# Sequence changes in a minibinder against a Bacteroidota cAMP-binding domain transcriptional regulator

Target sequence: MQKHNLTACPLFMRLNAEVIDELIENTIVEKKIYSKGDLIVKQGSSIDYLYLLVDGKVSTEMITSEGNIINIDILEAVVPLAIAFTYAAMPRFPVAVVAMQPTEIYLLSKEKFLRQMMNNEVLFRNFLRITTSFTVFLSAKVAMLSTKSLKSKVALYILNNTTQQQPHFTPKHNQTQLAEYLGVQRPSLARTLGELISDGAIVTQNRKITVLDRRYLEKLVF

Starting binder sequence: MEDYYEQVKEILKESGFDTNNIFLVNLIAHYLATLSLVFGDITDNEIKDVVNFTVEKYKPYGGNMSIKELEEFAQDVQEELLEIFRERKKR

Predicted starting complex, target first:
């Protein structure tokens, strides 16, 4: 009997504990233990195993080109990590995964787990359900962000040029050049800056942009 | 596992359907990729069948679905496609 209750994992829904134990025994490669703050996986690294969070809590984070950390989600055991990407043609972690507390991860063989899915309809259906739900979520979010993408781009640009200690800067480009840089029409850029001012997130003075509410801008980026 | 995204866009374009529907293109590509992973042997005709089946199921909604409705739609179509592919695998 395993110390961890794996039956709560969406991947194992409607499987009994005996089947889950056998599946784990036949597929497990390694058990890893992490302390709070440990980097479990680096953004962009290869997904060489099926990662199963069996105990603890992790944050998923994206690191921007300027070194800023954006928290994407918080995951609690028991869940697979990046399951929708695990069997992709180029299986890469889209985010970094960081332990928020003492955390245990099982590394399962991708090949052996795939063979389990080929021989277990319930497991295969669970995999499809989870990955389909992720695909719907991501695609719907991208579609919804198409009307908000300029606001997110402008927010990220401002965040990249400011810090909490220096919450202001003057863009080197005028608004026409900045619109071209961001790949948008100038009237759309002007409207978006006006919206950020109206929201109380920034103020502008002689082309100088000052951040009034940095957390508001951060929420727009993810 | 194969990436079906461009093939799906091409088939949708040939059918006169709006290829700018990011949801539909990604969903169909996802179905093909995951079914190929376990069943293998996804023929060109099967690709077209999956595209056409999903599009015909999608048309009545016209894209006016909440995220919850989109998820329910996607899961329903997935179950139907799974049954179709299981029948073909029976020899």
């Amino acid at each position: 009997m395993q110390k961890h209750n794996l039956t709560a994992c969406p991947l194992f829904m409607r499987l009994n504990a005996e089947v889950i134990d056998e599946l784990i025994e036949n597929t497990i490669v390694e058990k890893k233990i992490y302390s709070k703050g440990d980097l479990i996986v680096k953004q962009g690294s290869s997904i060489d195993y099926l990662y199963l969070l069996v105990d603890g809590k992790v944050s998923t984070e994206m690191i921007t080109s300027e070194g800023n950390i954006i928290n994407i989600d918080i995951l609690e055991a028991v869940v697979p990590l990046a399951i929708a990407f695990t069997y992709a043609a180029m299986p890469r972690f889209p985010v970094a995964v960081v332990a928020m507390q003492p955390t245990e991860i099982y590394l399962l063989s991708k090949e052996k787990f795939l063979r389990q899915m080929m021989n277990n309809e319930v497991l295969f259906r669970n995999f499809l359900r989870i990955t389909t739900s992720f695909t719907v979520f991501l695609s719907a979010k991208v579609a919804m962000l198409s009307t908000k993408s300029l606001k997110s781009k402008v927010a990220l640009y401002i965040l990249n040029n400011t810090t909490q200690q220096q919450p202001h800067f003057t863009p080197k480009h005028n608004q026409t050049q900045l619109a071209e840089y961001l790949g948008v029409q100038r009237p759309s850029l002007a409207r978006t800056l006006g919206e950020l001012i109206s929201d109380g997130a920034i103020v502008t003075q002689n082309r100088k942009i000052t951040v009034l509410d940095r957390r508001y801008l951060e929420k727009l980026v993810f | 596992m194969e990436d079906y995204y461009e093939q799906v866009k091409e088939i949708l374009k040939e059918s006169g359907f709006d290829t700018n529907n990011i949801f539909l293109v990604n969903l169909i590509a996802h179905y093909l990729a995951t079914l190929s992973l376990v069943f293998g042997d996804i023929t060109d005709n099967e690709i077209k069948d999956v595209v056409n089946f999903t599009v015909e199921k999608y048309k009545p909604y016209g894209g006016n679905m909440s995220i919850k409705e989109l998820e329910e739609f996607a899961q329903d179509v997935q179950e139907e496609l799974l049954e179709i592919f299981r029948e073909r695998k029976k020899r």

All structures and binding outcomes here are computed predictions, not measurements.

## p.Phe23Trp/p.Glu79Asn/p.Arg86Val

In the starting design, binder Phe23 (helix 2) rests on target Val136 and Ser139, while binder Glu79 and Arg86 (helix 4) form salt bridges with target Arg125 and Glu121, respectively. These changes are predicted to render the binder far less potent at binding. No reliable pose emerges; added bulk and lost charge pairs are both plausible causes.

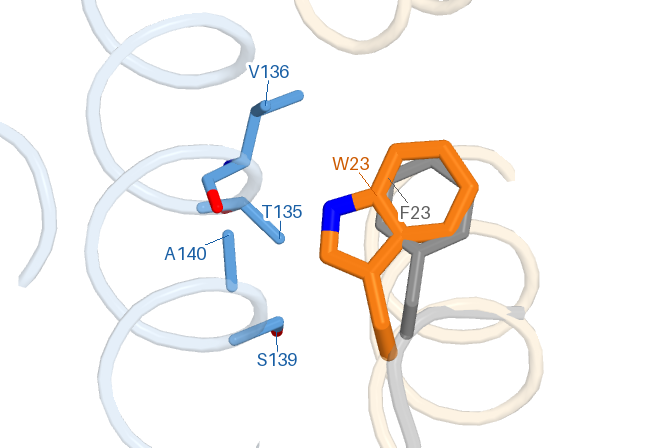
The p.Phe23Trp change, overlaid on the earlier pose near Val136 and Ser139, with the old side chain gray, the new one orange and target residues blue. The close-ups each come from a single predicted structure, whose polar contacts are dashed; the text follows the consensus of the predictions, so the two can differ.

## p.Tyr31Ser/p.Gln78Leu/p.Leu82Trp

Binder Tyr31 (helix 2) grazes target Thr132. On helix 4, Gln78 touches target Leu128 and hydrogen-bonds to Thr132, and Leu82 lies against target Phe124, Arg125 and Leu128. The predicted result is much poorer binding, again without a dependable pose. Tryptophan may crowd the site, but its effect is not isolated.

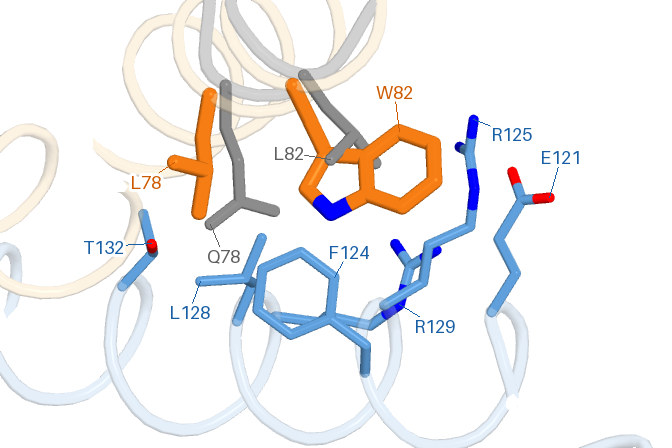
The p.Leu82Trp/p.Gln78Leu changes, overlaid on the earlier pose near target Phe124, Arg125, Leu128 and Thr132.

## p.Phe23Leu

Binder Phe23, which contacts target Val136 and Ser139, now changes alone. The mutant is predicted to bind more tightly and becomes the running best. Leu23 meets target Ser139 and Ala140, and binder Leu70 gains contact with target Val136. A smaller aliphatic side chain may let the helices settle together more easily.

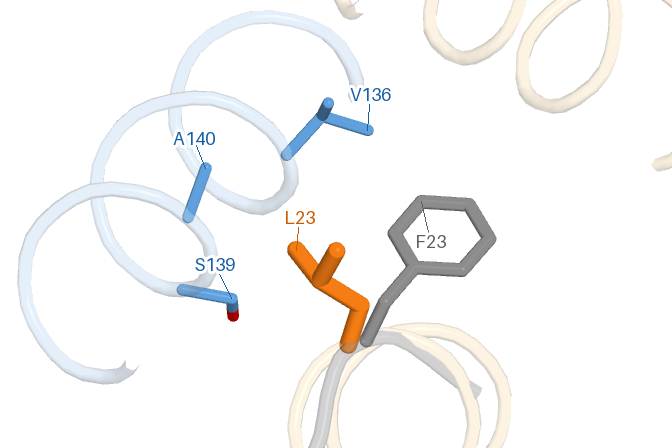
The p.Phe23Leu change near target Val136, Ser139 and Ala140, with the old binder overlaid on the new pose.

## p.Leu70Gln/p.Gln78Met/p.Glu79Asp

On binder helix 4, Leu70 touches target Val136, Gln78 contacts target Leu128 and Thr132, and Glu79 pairs with target Arg125. The combination seems to help modelled binding and is carried forward.

Met78 keeps the Leu128 contact without the Thr132 hydrogen bond, while Gln70 and Asp79 make only marginal contacts. Binder Ile22 now sits against target Ser139, Val142 and Ala143, and binder Ile67 leaves target Ala140. Methionine may suit its nonpolar neighbor, but no single change can be credited.

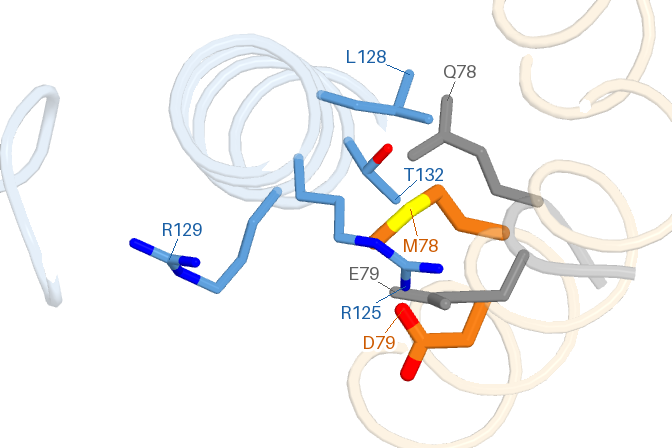
The p.Gln78Met/p.Glu79Asp changes near target Arg125, Leu128 and Thr132.

## p.Leu23Ile/p.Glu69Asp

In the running best, binder Leu23 contacts target Val136 and Ser139, and Glu69 (helix 4) touches target Thr163. This pair appears to disfavor binding in the prediction. Ile23 shifts to target Ser139 and Ala140, and the shorter Asp69 has no lasting contact. Binder His30 switches its hydrogen bond from target Thr132 to Thr131, and binder Glu71 loses its bond to target Ser133. Either change could cause this rearrangement.

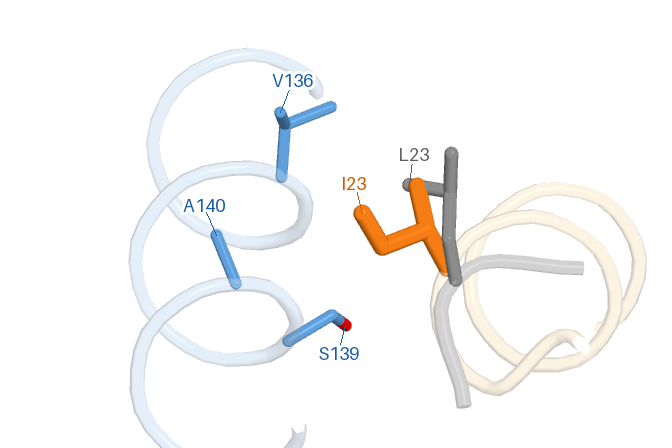
The p.Leu23Ile change near target Val136, Ser139 and Ala140.

## p.Leu37Val/p.Ala74Asn/p.Arg86Asn

Binder Leu37 (helix 2) nestles against target Tyr87, Leu114 and Phe127. On helix 4, Ala74 skims target Thr132 and Val136, and Arg86 pairs with target Glu121, close to the like-charged Arg125. Computed affinity falls sharply, and no credible pose is found. Valine may underfill the hydrophobic patch, although either asparagine could also contribute.

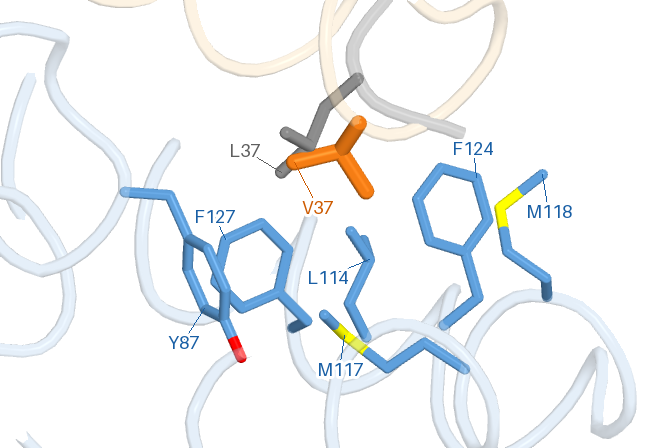
The p.Leu37Val change near target Tyr87, Leu114 and Phe127.

## p.Gln75His

Binder Gln75 (helix 4) lies against target Arg129 and Thr132 and hydrogen-bonds to Ser133 and the Arg129 backbone. The change is predicted to leave the binder neither more nor less potent, and is not kept. His75 loses the backbone bond but retains the packing and the Ser133 bond, which apparently suffice.

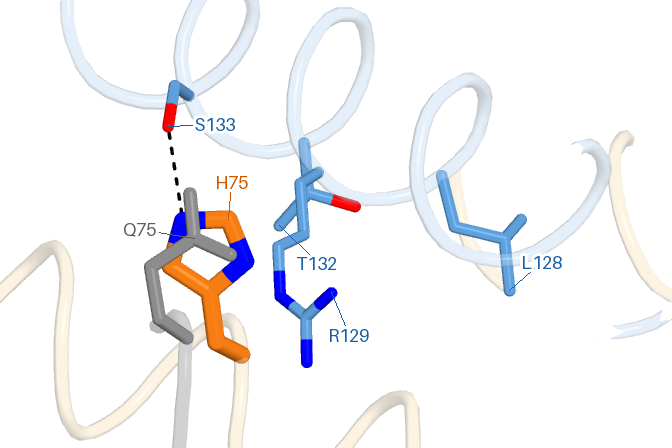
The p.Gln75His change near target Arg129, Thr132 and Ser133.

## p.Leu27Asn

Binder Leu27 (helix 2) rests on target Thr135. The prediction for this change is much poorer binding. Asn27 only brushes target Thr135 and Val136, and losses spread to other binder residues: Ile22 leaves target Ala143, Leu37 leaves target Tyr87, and Glu71 loses its bond to target Ser133. A polar amide with low helix propensity probably fits this position badly.

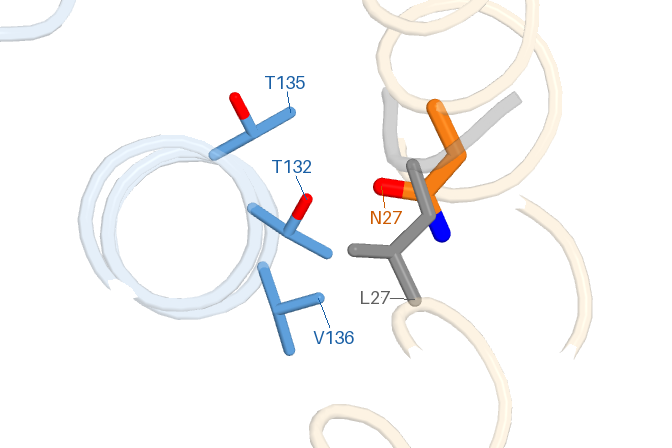
The p.Leu27Asn change near target Thr132, Thr135 and Val136.

## p.Gln70Lys

Binder Gln70 lightly touches target Val136 and Asn160. The mutant is predicted to bind on par with the running best, which stays in place. Lys70 merely grazes Val136, so its charge probably has little to act on.

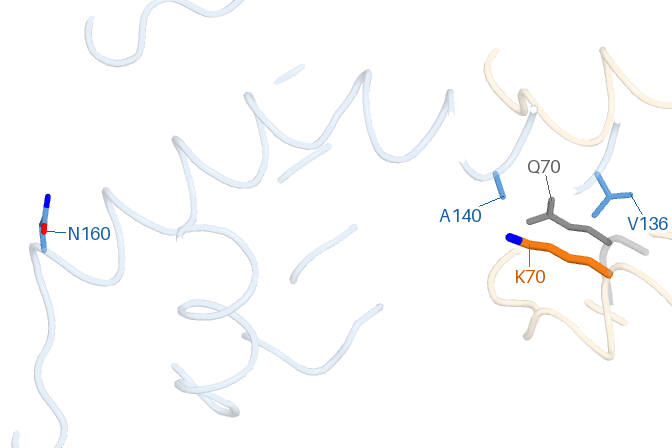
The p.Gln70Lys change near target Val136, Ala140 and Asn160.

## p.Leu27Val/p.Gln70Lys

The lysine at binder position 70, near target Val136, is now combined with a change at Leu27, the partner of target Thr135. The pair seems binding-neutral in the model and is not adopted. Val27 contacts the target as faintly as Asn27 does, suggesting that nonpolar character matters more here than close contact.

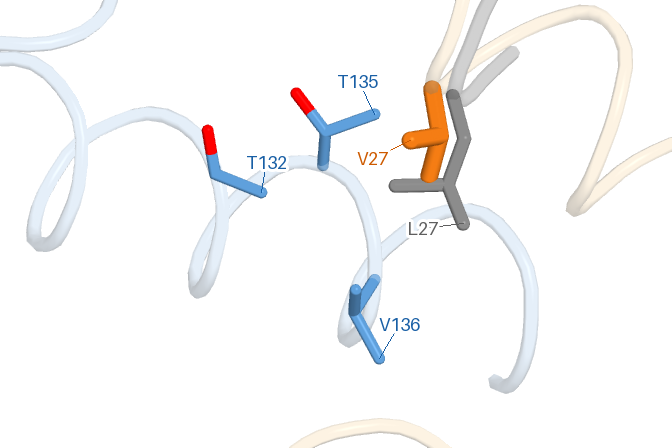
The p.Leu27Val change near target Thr132, Thr135 and Val136.

## p.Gln70Ile/p.Lys89Asp

Binder Gln70 skims target Val136 and Asn160, while Lys89 (helix 4) hydrogen-bonds to the backbone of target Met118. Together, these changes appear to strongly disfavor predicted binding. Ile70 packs against Val136, but Asp89 has no stable contact and binder Leu37 leaves target Phe127. Aspartate cannot donate lysine's hydrogen bond, making it a likely but unconfirmed cause.

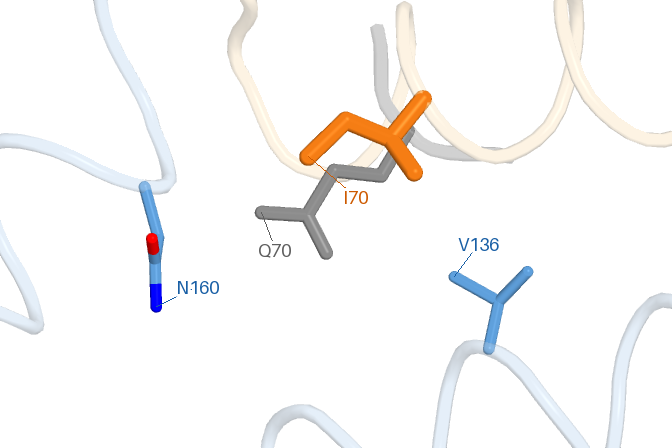
The p.Gln70Ile change near target Val136 and Asn160.

## p.Met65Leu/p.Ala74Arg/p.Leu82Pro

Binder Met65, in a loop, grazes target Asn160; Ala74 skims target Thr132 and Val136; and Leu82 contacts target Phe124 and Arg125. In the modelled complex, this mutant is strongly affinity-reducing.

Arg74 adds hydrogen bonds to target Thr132 and the Arg129 backbone, but binder His30 loses its own Thr132 bond. Leu65 makes no steady contact, and Pro82 loses target Phe124. Proline probably distorts helix 4, and arginine may crowd the interface despite its new bonds.

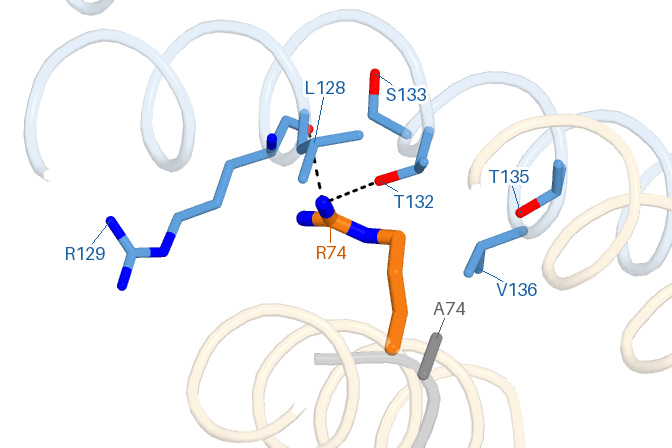
The p.Ala74Arg change near target Arg129, Thr132, Ser133 and Val136.

## p.Leu37Met

Binder Leu37 lies against target Tyr87, Leu114 and Phe127. The change is expected to leave binding potency about the same and is not retained. Met37 loses Tyr87 but keeps the other contacts, so a flexible hydrophobic side chain of similar size seems adequate.

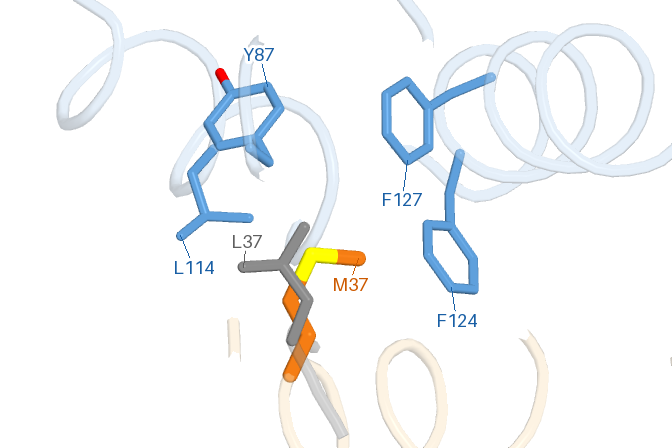
The p.Leu37Met change near target Tyr87, Leu114 and Phe127.

## p.Leu23Tyr

Binder Leu23 rests on target Val136 and Ser139. The computed outcome is poorer binding. Tyr23 keeps only Val136, while binder Met1, Ile22 and Leu27 lose target Ala88, Ala143 and Thr135, respectively. As with phenylalanine, the ring may be too bulky for close helix packing.

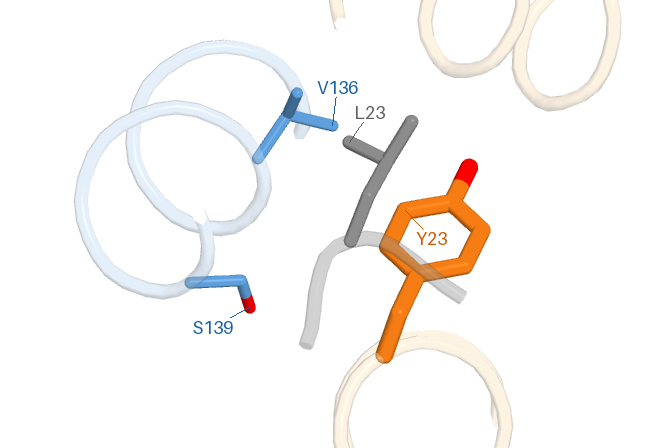
The p.Leu23Tyr change near target Val136 and Ser139.

## p.Leu37Glu/p.Val38Ala

On binder helix 2, Leu37 contacts target Tyr87, Leu114 and Phe127, and Val38 contacts target Met118 and Phe124. The mutant is predicted to bind far more loosely than the running best and yields no reliable pose. Burying a carboxylate in this hydrophobic patch is probably costly, though the smaller alanine could also matter.

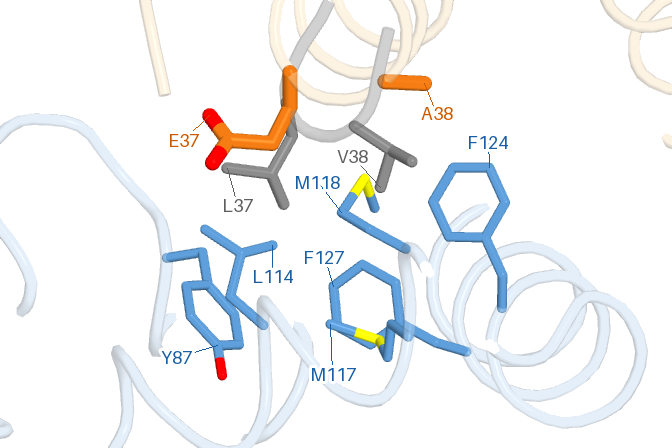
The p.Leu37Glu/p.Val38Ala changes near target Tyr87, Leu114, Met118, Phe124 and Phe127.

## p.Val38Ala

Binder Val38, the partner of target Met118 and Phe124, now changes alone. The change seems neutral for predicted binding and is not kept. Ala38 loses Met118 but still reaches Phe124. This tolerance points to Glu37 as the main liability in the preceding mutant.

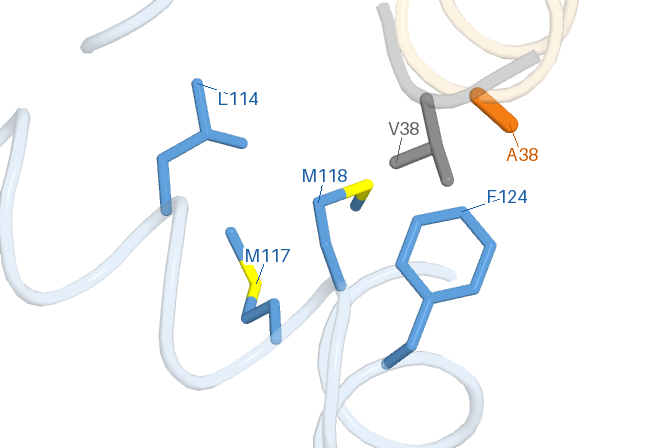
The p.Val38Ala change near target Met118 and Phe124.

## p.Leu32Ala/p.Phe85Ile

Neither binder Leu32 (helix 2) nor Phe85 (helix 4) makes steady contact with the target. The pair appears to favor computed binding and becomes the running best. The new residues also stay clear of the target, while binder His30 loses target Thr135 and binder Leu37 loses target Phe127. The contacts do not explain the gain, which may arise from packing within the binder.

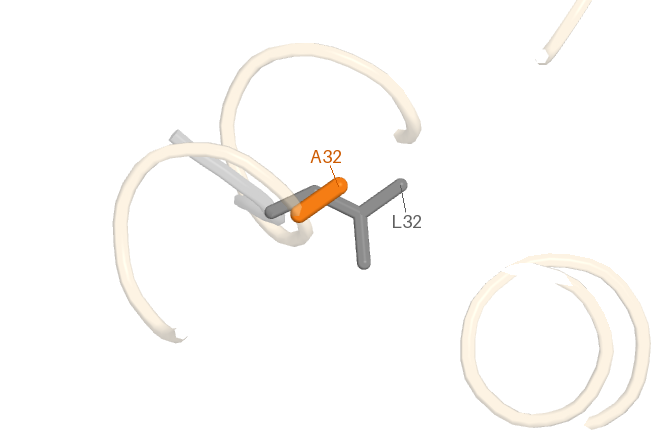
The p.Leu32Ala change, with no target residue close enough to be drawn.

## Overall best design

The best design carries p.Phe23Leu/p.Leu32Ala/p.Leu70Gln/p.Gln78Met/p.Glu79Asp/p.Phe85Ile. It is predicted to bind far better than the starting design, with a confidently modelled interface.

Final binder sequence: MEDYYEQVKEILKESGFDTNNILLVNLIAHYAATLSLVFGDITDNEIKDVVNFTVEKYKPYGGNMSIKEQEEFAQDVMDELLEIIRERKKR

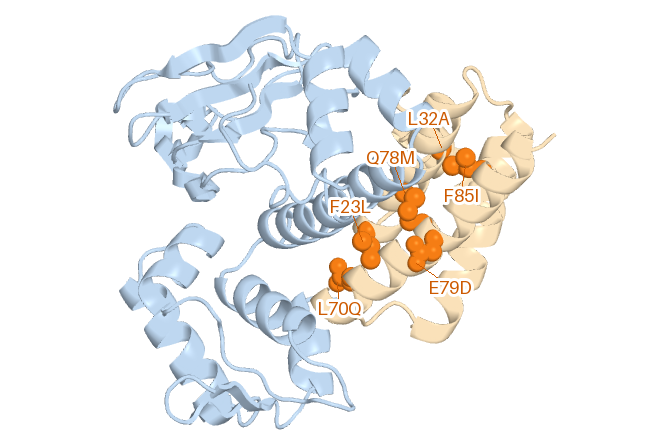
The final complex, with the target pale blue, the binder pale orange and side chains that differ from the start as orange spheres.

## What the predictions favor against this target

Binder helices 2 and 4 carry the interface. On helix 2, the predictions favor aliphatic side chains: Ile22 and Leu23 against the target stretch from Val136 to Ala143, leucine or valine at 27 near target Thr135, leucine or methionine at 37 against target Leu114, and valine or alanine at 38 against target Phe124. Binder Thr34, Met78 and Leu82 cover target Leu128.

Polar contacts accompany this packing. Binder Asn26 and His30 hydrogen-bond to target Ser139 and Thr132, respectively, and Glu71 and Gln75 both bond to target Ser133, with histidine tolerated at 75. In the final model, binder Asp79 pairs with target Arg125, binder Arg86 pairs with target Glu121, and binder Lys89 bonds to the target Met118 backbone. Binder position 70 accepts glutamine or lysine.

The predictions disfavor aromatic rings at binder position 23, asparagine at 27 and, by inference, glutamate at 37. Tryptophan or proline at 82 and the loss of Arg86 or Lys89 also warrant caution, although these occur only alongside other changes.